The target is a polymerase beta nucleotidyltransferase domain-containing protein from Thermodesulfovibrio aggregans, possibly just one domain of it. Its site combines a helical face, mixing hydrophobic and charged side chains, with nearby strands and loops.

Target sequence: MKKMIVLEEIIEKIPAELAPNDIPTEIEAIYLYGSILKGKLRTESDIDIAILPNHRVDEMKALELISKIESVFTKIFKKFGISNEVSVLNMRSKYVSIELLHNIILNGVCIYEKSEVEHFEFKNFVIREYSDFKPFLKKFRAEKYGIIY

The starting design is a 65-residue, three-helix minibinder: QRYPLDSEQAQKFNRAAYRAIKKKKAESDGKDSSERAITRQALEELLKESDDPDFKEFLYDILNQ

Backbone model:
Amino acid sequence: MKKMIVLEEIIEKIPAELAPNDIPTEIEAIYLYGSILKGKLRTESDIDIAILPNHRVDEMKALELISKIESVFTKIFKKFGISNEVSVLNMRSKYVSIELLHNIILNGVCIYEKSEVEHFEFKNFVIREYSDFKPFLKKFRAEKYGIIY
Amino acid sequence: QRYPLDSEQAQKFNRAAYRAIKKKKAESDGKDSSERAITRQALEELLKESDDPDFKEFLYDILNQ
């Protein structure tokens, strides 16, 4: 019989489940985000993980890191009886919107941090970029949909 | 200048790419191949197999950085 475990308790235990050598040195931070934080992990839903590689990692290397991190977290969640697919996002990808990054750093849970300075600098960059983007988005929505912020 | 892919489509492509890398790496376990060589092979195979021109462009950009 499967013991019921509250998702919040699992999330709190994840940092302890990471072995020192499981995380590539090129990764500065890792976040959990998305539905798992809201206690809404349906069978077909992915577990959302985001990694922050250092600024020298190219896209091909980022895919290598993502593949390794997907395997690490698949094993960790399997220990808790969770077999949902793990989806890993590269936070430095040119295809990731500033709105999504802002949501991850604001509402996500940082479960790994290699360098406090590198992580802090990235968060400040996202906050600044979002602040510039947010006035533009408000103007666009006001013009198209009549929405005032 | 070429317009970038939308974020949601790019995330789907990214997932397809790294899952192919994971599969190729598992098939190559115990071989003396570098991770970068395995990654390149996986992406090149996807590029050849795909009929989606947006996905081909996504893969091409990564392979030619």
């Amino acid at each position: 019989m499967k013991k019921m475990i509250v998702l919040e308790e699992i999330i709190e235990k994840i940092p302890a489940e990471l072995a020192p050598n499981d995380i590539p040195t090129e990764i500065e931070a890792i976040y959990l985000y998305g539905s798992i934080l809201k206690g809404k992990l349906r069978t077909e839903s992915d577990i959302d993980i985001a990694i922050l590689p250092n600024h020298r990692v190219d896209e091909m290397k980022a895919l290598e890191l993502i593949s390794k991190i997907e395997s690490v977290f698949t094993k960790i969640f399997k220990k808790f009886g969770i077999s949902n697919e793990v989806s890993v996002l590269n936070m430095r990808s040119k295809y990731v919107s500033i709105e999504l990054l802002h949501n991850i750093i604001l509402n996500g849970v940082c479960i790994y941090e290699k360098s406090e300075v590198e992580h802090f600098e990235f968060k400040n960059f996202v906050i600044r970029e979002y602040s510039d983007f947010k006035p533009f988005l408000k103007k666009f929505r006001a013009e198209k949909y009549g929405i005032i912020y | 200048q070429r317009y970038p892919l939308d974020s949601e489509q790019a995330q789907k492509f990214n997932r397809a790419a790294y899952r192919a890398i994971k599969k190729k790496k598992a098939e190559s376990d115990g071989k003396d191949s570098s991770e970068r060589a395995i990654t390149r092979q996986a992406l090149e195979e996807l590029l050849k197999e795909s009929d989606d021109p947006d996905f081909k462009e996504f893969l091409y950009d990564i392979l030619n950085q």

All structures and binding outcomes here come from computation, and none is measured. Each trial edits the best design so far, called the parent.

Problem: What's the likely effect of S7D, Q11K and E35D together? In the binder's first helix, Ser7 hydrogen-bonds to target Tyr95's backbone and Gln11 grazes Leu89 and Leu100. In the second, Glu35 sits near the target's like-charged Glu64.

Solution: Likely a gain in binding, and all three carry forward. Asp7 hydrogen-bonds to target Ser97 and rests on Leu100, while Lys11 and Asp35 form salt bridges with Asp48 and Lys68. Better charge pairing may explain it, though no single edit can take credit.

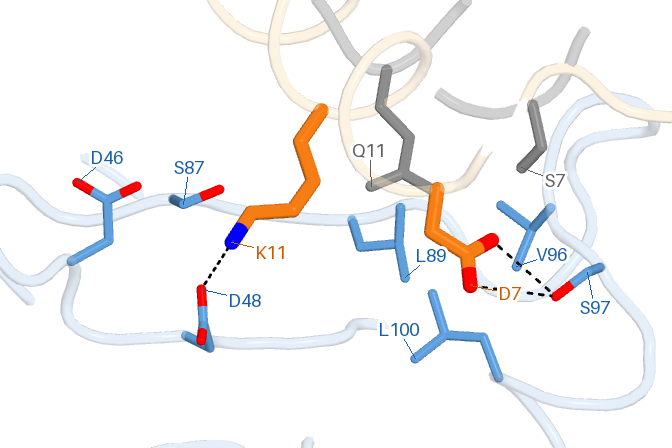
Q11K and S7D near target Asp48, Ser97 and Leu100, with old side chains gray, new ones orange and target residues blue. The close-ups each come from a single predicted structure, whose polar contacts are dashed; the text follows the consensus of the predictions, so the two can differ.

Problem: How would F58M change the interaction? Phe58, in the binder's third helix, packs against target Tyr95.

Solution: It likely wouldn't change it, so the parent stays. Methionine keeps that contact, suggesting an aromatic ring is optional here.

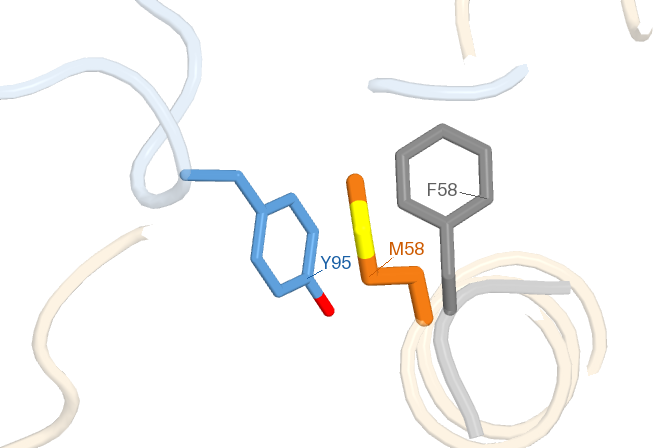
F58M beside target Tyr95.

Problem: Would K22R with I62F make the binder better? Lys22, in the first helix, pairs with target Glu70. Ile62, in the third, lies against Glu59, Met60 and Leu63.

Solution: Probably not; it looks far worse and is dropped. No reliable bound arrangement emerges. Phenylalanine might crowd the interface, but the two edits can't be separated.

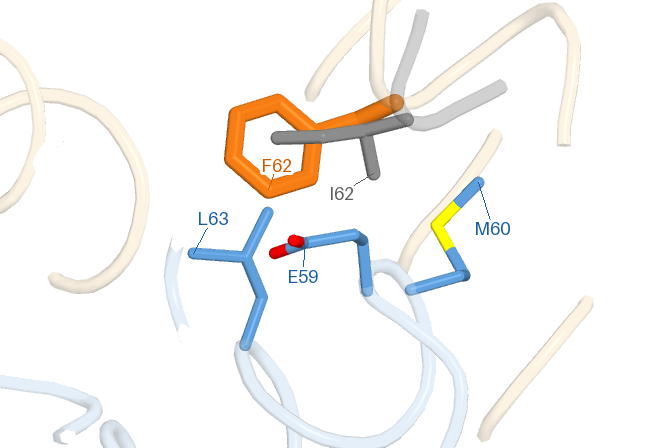
I62F with target Glu59, Met60 and Leu63.

Problem: If you tried K25R, what outcome would you anticipate? Lys25, in the binder's first helix, only brushes target Lys68.

Solution: A predicted improvement, and the edit is kept. Arg25 hydrogen-bonds to target Ser67, plausibly because its broad guanidinium group offers more ways to reach an acceptor.

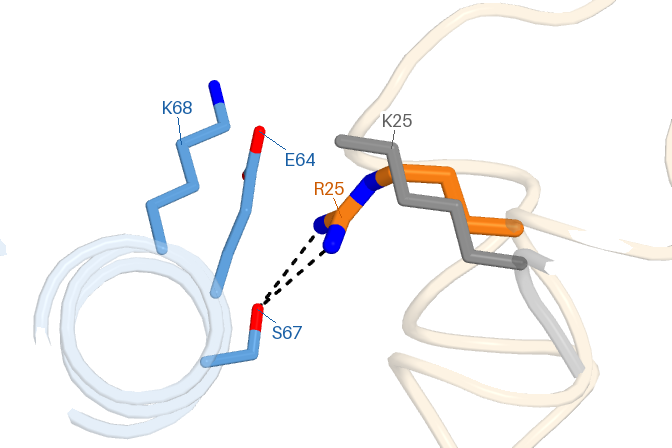
K25R near target Glu64, Ser67 and Lys68.

Problem: What's the likely effect of I21H? First-helix Ile21 nestles against target Leu63 and Ser67.

Solution: Likely a large loss in binding, so the parent stands. The binder's placement becomes uncertain, leaving no contacts to read. A polar ring may be a poor match for the leucine surface.

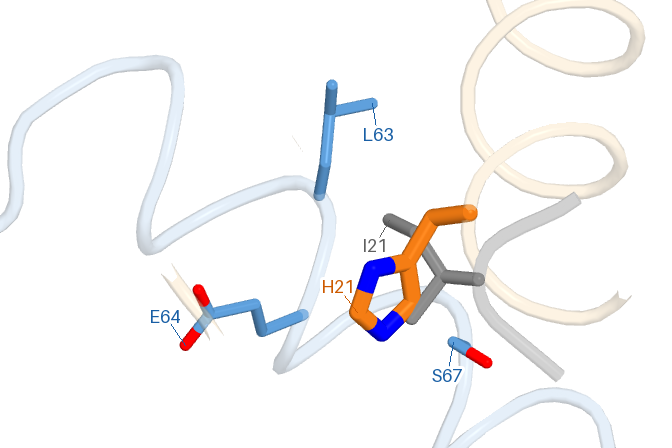
I21H with target Leu63, Glu64 and Ser67.

Problem: How would R36W change the interaction? Second-helix Arg36 forms a salt bridge with target Asp58 and leans on Met60.

Solution: It is predicted to weaken it sharply, and is discarded. Tryptophan still meets Met60 but cannot pair with Asp58, which probably matters. Binder Tyr3 also leaves target Lys94 and Tyr95, and Asn14 loses a hydrogen bond.

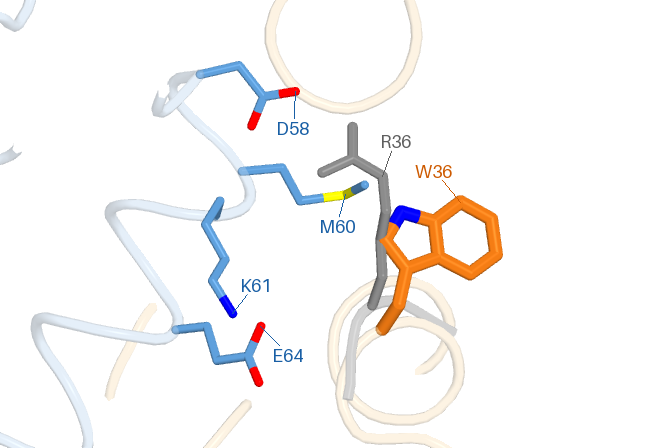
R36W near target Asp58 and Met60.

Problem: Would Y18W make the binder better? First-helix Tyr18 packs against target Ile66, Ser67 and Glu70 and hydrogen-bonds to Val86's backbone.

Solution: Probably not; it looks much worse, and tyrosine stays. Tryptophan keeps Ile66 and Glu70 but loses Ser67 and the hydrogen bond, and binder Tyr3 again loses its contacts. The spot seems to suit tyrosine's shape and hydroxyl.

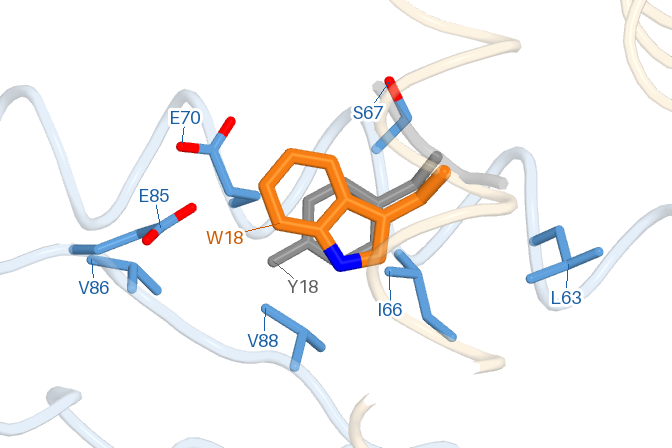
Y18W among target Ile66, Ser67, Glu70 and Val86.

Problem: If you tried D61S with L63A, what would you anticipate? In the binder's third helix, Asp61 hydrogen-bonds to target Tyr95, and the binder's own Leu63 skims target Met60.

Solution: A steep predicted decline, so neither is kept. Both contacts survive, though binder Tyr3 slips off Lys94 and Tyr95. The edited residues' contacts don't explain the drop.

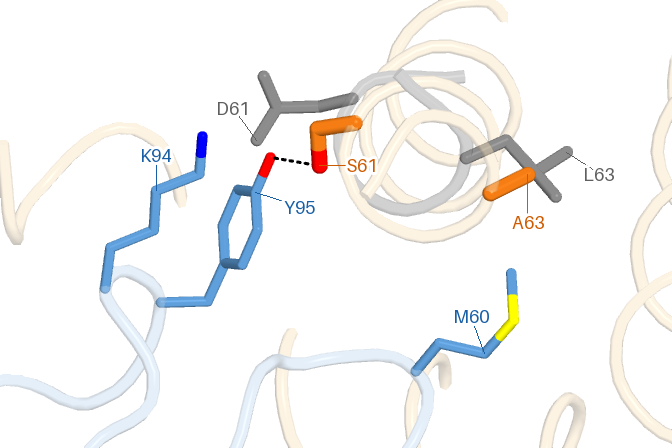
D61S and L63A with target Met60, Lys94 and Tyr95.

Problem: What's the likely effect of D35N? Binder Asp35 lies against target Glu64, despite their like charges, and pairs with Lys68.

Solution: Likely a loss in binding, so aspartate remains. Neutral asparagine gives up the salt bridge and hardly reaches Glu64, while binder Tyr3 leaves Tyr95. Attraction to Lys68 appears to outweigh the repulsion.

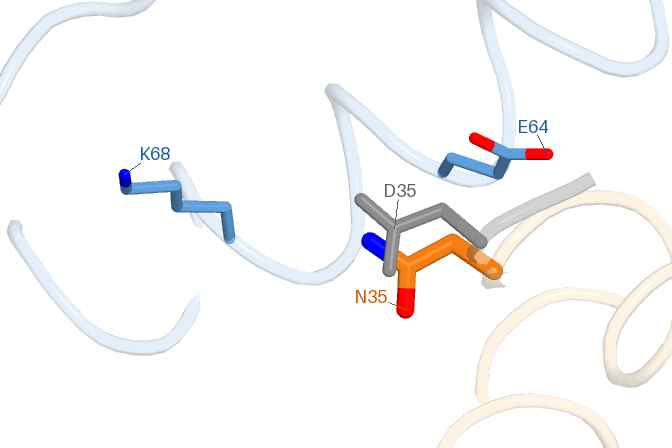
D35N between target Glu64 and Lys68.

Problem: How would Y18I, D35I and R36S change the interaction? These binder residues currently bond to the target's Val86 backbone, Lys68 and Asp58, respectively.

Solution: They are expected to weaken it greatly, and are set aside. Ile18 packs on target Leu63, Ile66 and Ser67, Ile35 meets Glu64, and Ser36 grazes it. All three polar links vanish, along with several contacts elsewhere, so the cost may be shared.

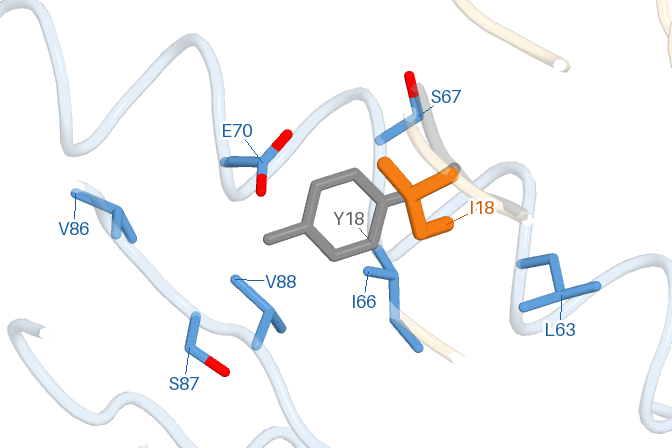
Y18I with target Leu63, Ile66, Ser67 and Val86.

Problem: Would L63N with Q65R make the binder better? Binder Leu63 lightly touches target Met60, and Gln65, at the binder's tail, rests on Glu59.

Solution: Probably not; it looks far worse, and the parent holds. Asn63 packs on Met60, but Arg65 lands near the target's positive Lys94, and binder Tyr3 leaves Tyr95. Repulsion could contribute, as could losing the leucine.

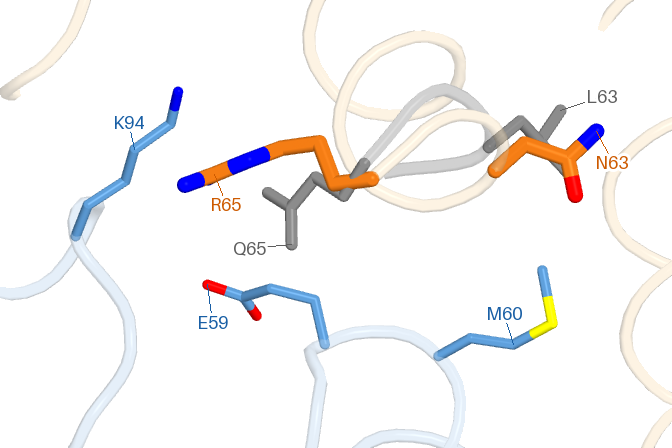
Q65R and L63N near target Glu59, Met60 and Lys94.

Problem: If you tried N14M with R15K, what would you anticipate? In the first helix, Asn14 hydrogen-bonds to target Val88's backbone, while Arg15 pairs with Asp46 and lies against Glu85.

Solution: A predicted improvement, and both carry forward. Met14 trades the hydrogen bond for packing on target Leu63 and Leu89, and Lys15 bridges both Asp46 and Glu85. Binder Asp7 and Ala10 gain contacts too. Either edit could be responsible.

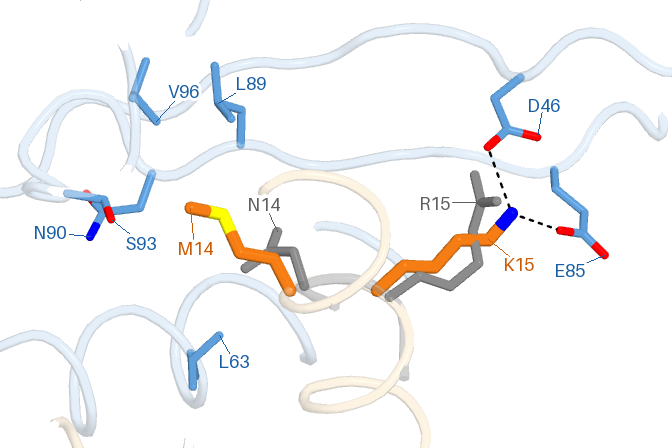
N14M and R15K with target Asp46, Leu63, Glu85 and Leu89.

Problem: What's the likely effect of L63D? Binder Leu63 still makes only glancing contact with target Met60.

Solution: Likely a loss in binding, so leucine stays. Aspartate touches Met60 just as lightly, so the contacts offer little explanation. Every design replacing this leucine has fared worse, perhaps because it supports the binder's own fold.

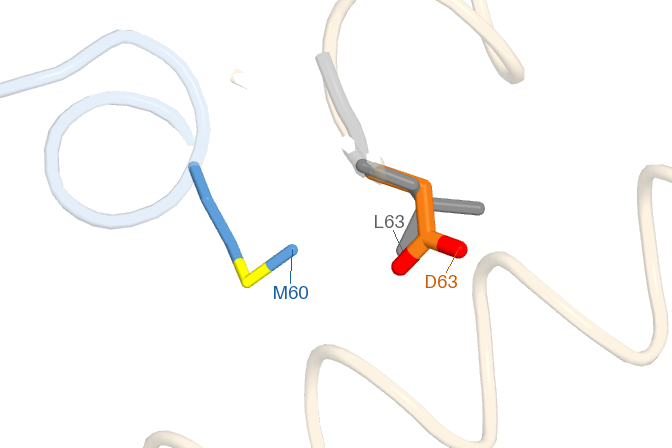
L63D beside target Met60.

Problem: How would Q1S change the interaction? Gln1, at the binder's tip, has no lasting target contact.

Solution: It likely wouldn't change it, and the parent is retained. Serine finds no steady partner either, which probably explains the tie.

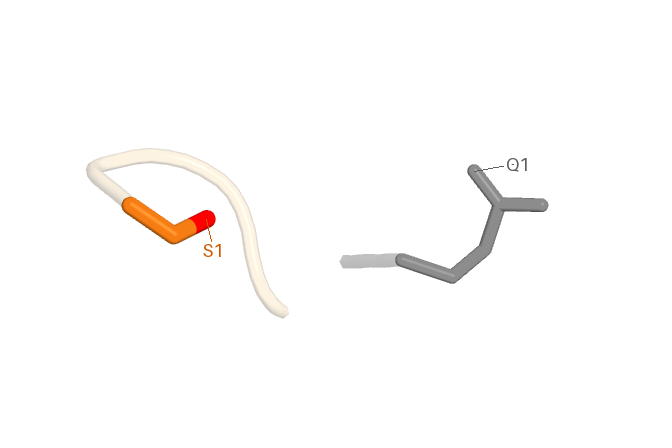
Q1S, with the old binder overlaid on the new pose and no target residue close enough to draw.

Problem: Would Y18K make the binder better? Binder Tyr18 still sits against target Ile66, Ser67 and Glu70, bonded to Val86's backbone.

Solution: Probably not; it looks far worse and is rejected. Lysine touches Ile66, pairs with Glu70 and hydrogen-bonds to Val88's backbone, but binder Leu5, Met14 and Lys15 each lose a contact. New polar links apparently can't replace tyrosine's particular fit.

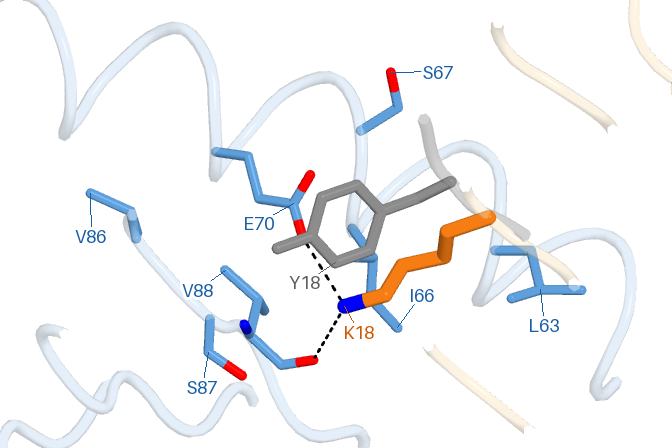
Y18K among target Ile66, Glu70, Val86 and Val88.

Problem: If you tried M14S, what would you anticipate? Binder Met14 packs against target Leu63 and Leu89.

Solution: Essentially no predicted change, so methionine stays. Serine merely grazes target Leu63, Ile66 and Val88. Methionine's packing thus seems dispensable, hinting that the earlier gain came from R15K or from removing asparagine.

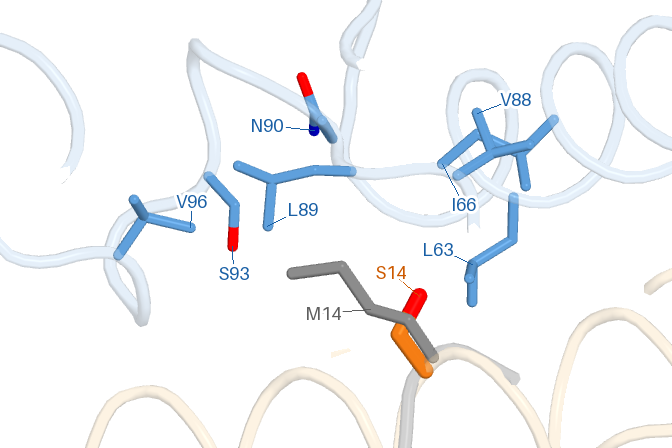
M14S near target Leu63, Ile66, Val88 and Leu89.

Problem: What's the likely effect of K22A? Binder Lys22 forms a salt bridge with target Glu70 and hydrogen-bonds to Ser71.

Solution: Likely a gain in binding, and it joins the parent. Alanine only brushes target Ser67, but binder Arg19 takes over Glu70 and Ile21 gains Glu64, while Leu43 and Gln65 each lose a contact. A small side chain may let its neighbors settle better.

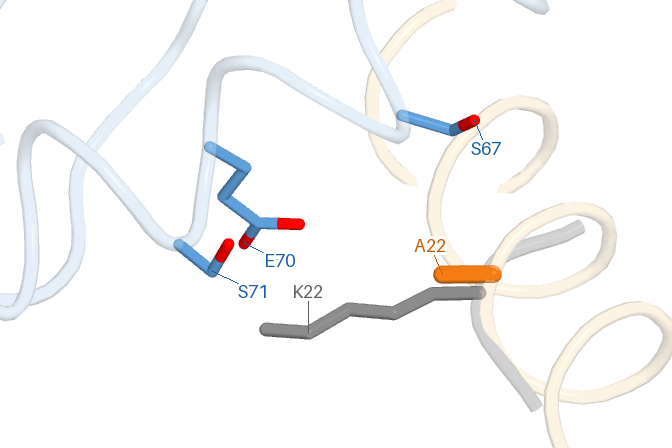
K22A with target Ser67, Glu70 and Ser71.

Problem: How would Y3L with S28K change the interaction? Tyr3, in the binder's opening loop, now just skims target Lys144 and Tyr145. First-helix Ser28 has no steady contact.

Solution: They likely wouldn't change it, and neither is kept. Neither new residue holds a target contact, suggesting both positions are peripheral in this parent.

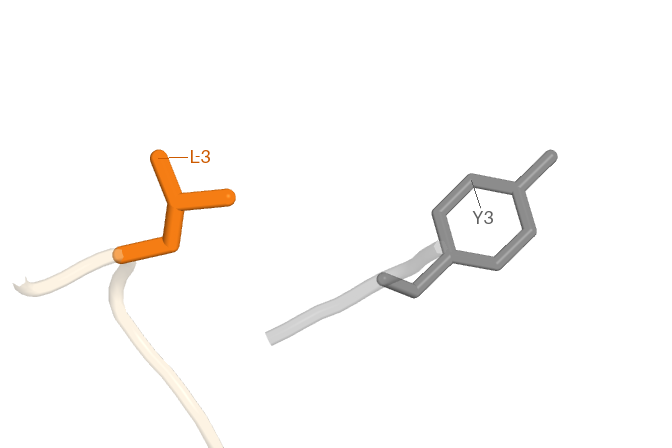
Y3L, with the old binder overlaid on the new pose and no target residue close enough to draw.

The best design carries S7D, Q11K, N14M, R15K, K22A, K25R and E35D. It is predicted to bind far better than the start, with a confidently modelled interface.

Final sequence: QRYPLDDEQAKKFMKAAYRAIAKKRAESDGKDSSDRAITRQALEELLKESDDPDFKEFLYDILNQ

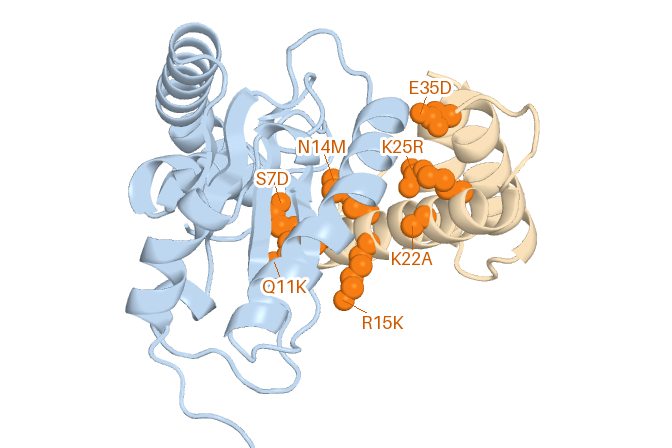
The final complex, target pale blue and binder pale orange, with side chains that differ from the start as orange spheres.

So what does this target want? The predictions favor a hydrophobic center, with binder Ile21 on target Leu63 and Tyr18 packing on Ile66 while hydrogen-bonding to the Val86 and Val88 backbone. Binder Ile62 rests on target Met60, and Phe58, or a methionine there, meets Tyr95.

Around that center, they favor complementary charges: binder Arg36 for target Asp58, and Asp35 for Lys68. Lys11 for Asp48 and Lys15 for Asp46 and Glu85 fit the pattern, though neither is tested alone. Binder Asp7 and Arg25 supply hydrogen bonds to target Ser97 and Ser67, and alanine at 22 leaves Glu70 to Arg19.

Binder positions 1, 3, 14 and 28 tolerate the substitutions tried on the later parents. The predictions argue against replacing Tyr18, putting a polar ring at 21, removing the charge at 35 or 36, and giving up the binder's Leu63, however little it touches the target.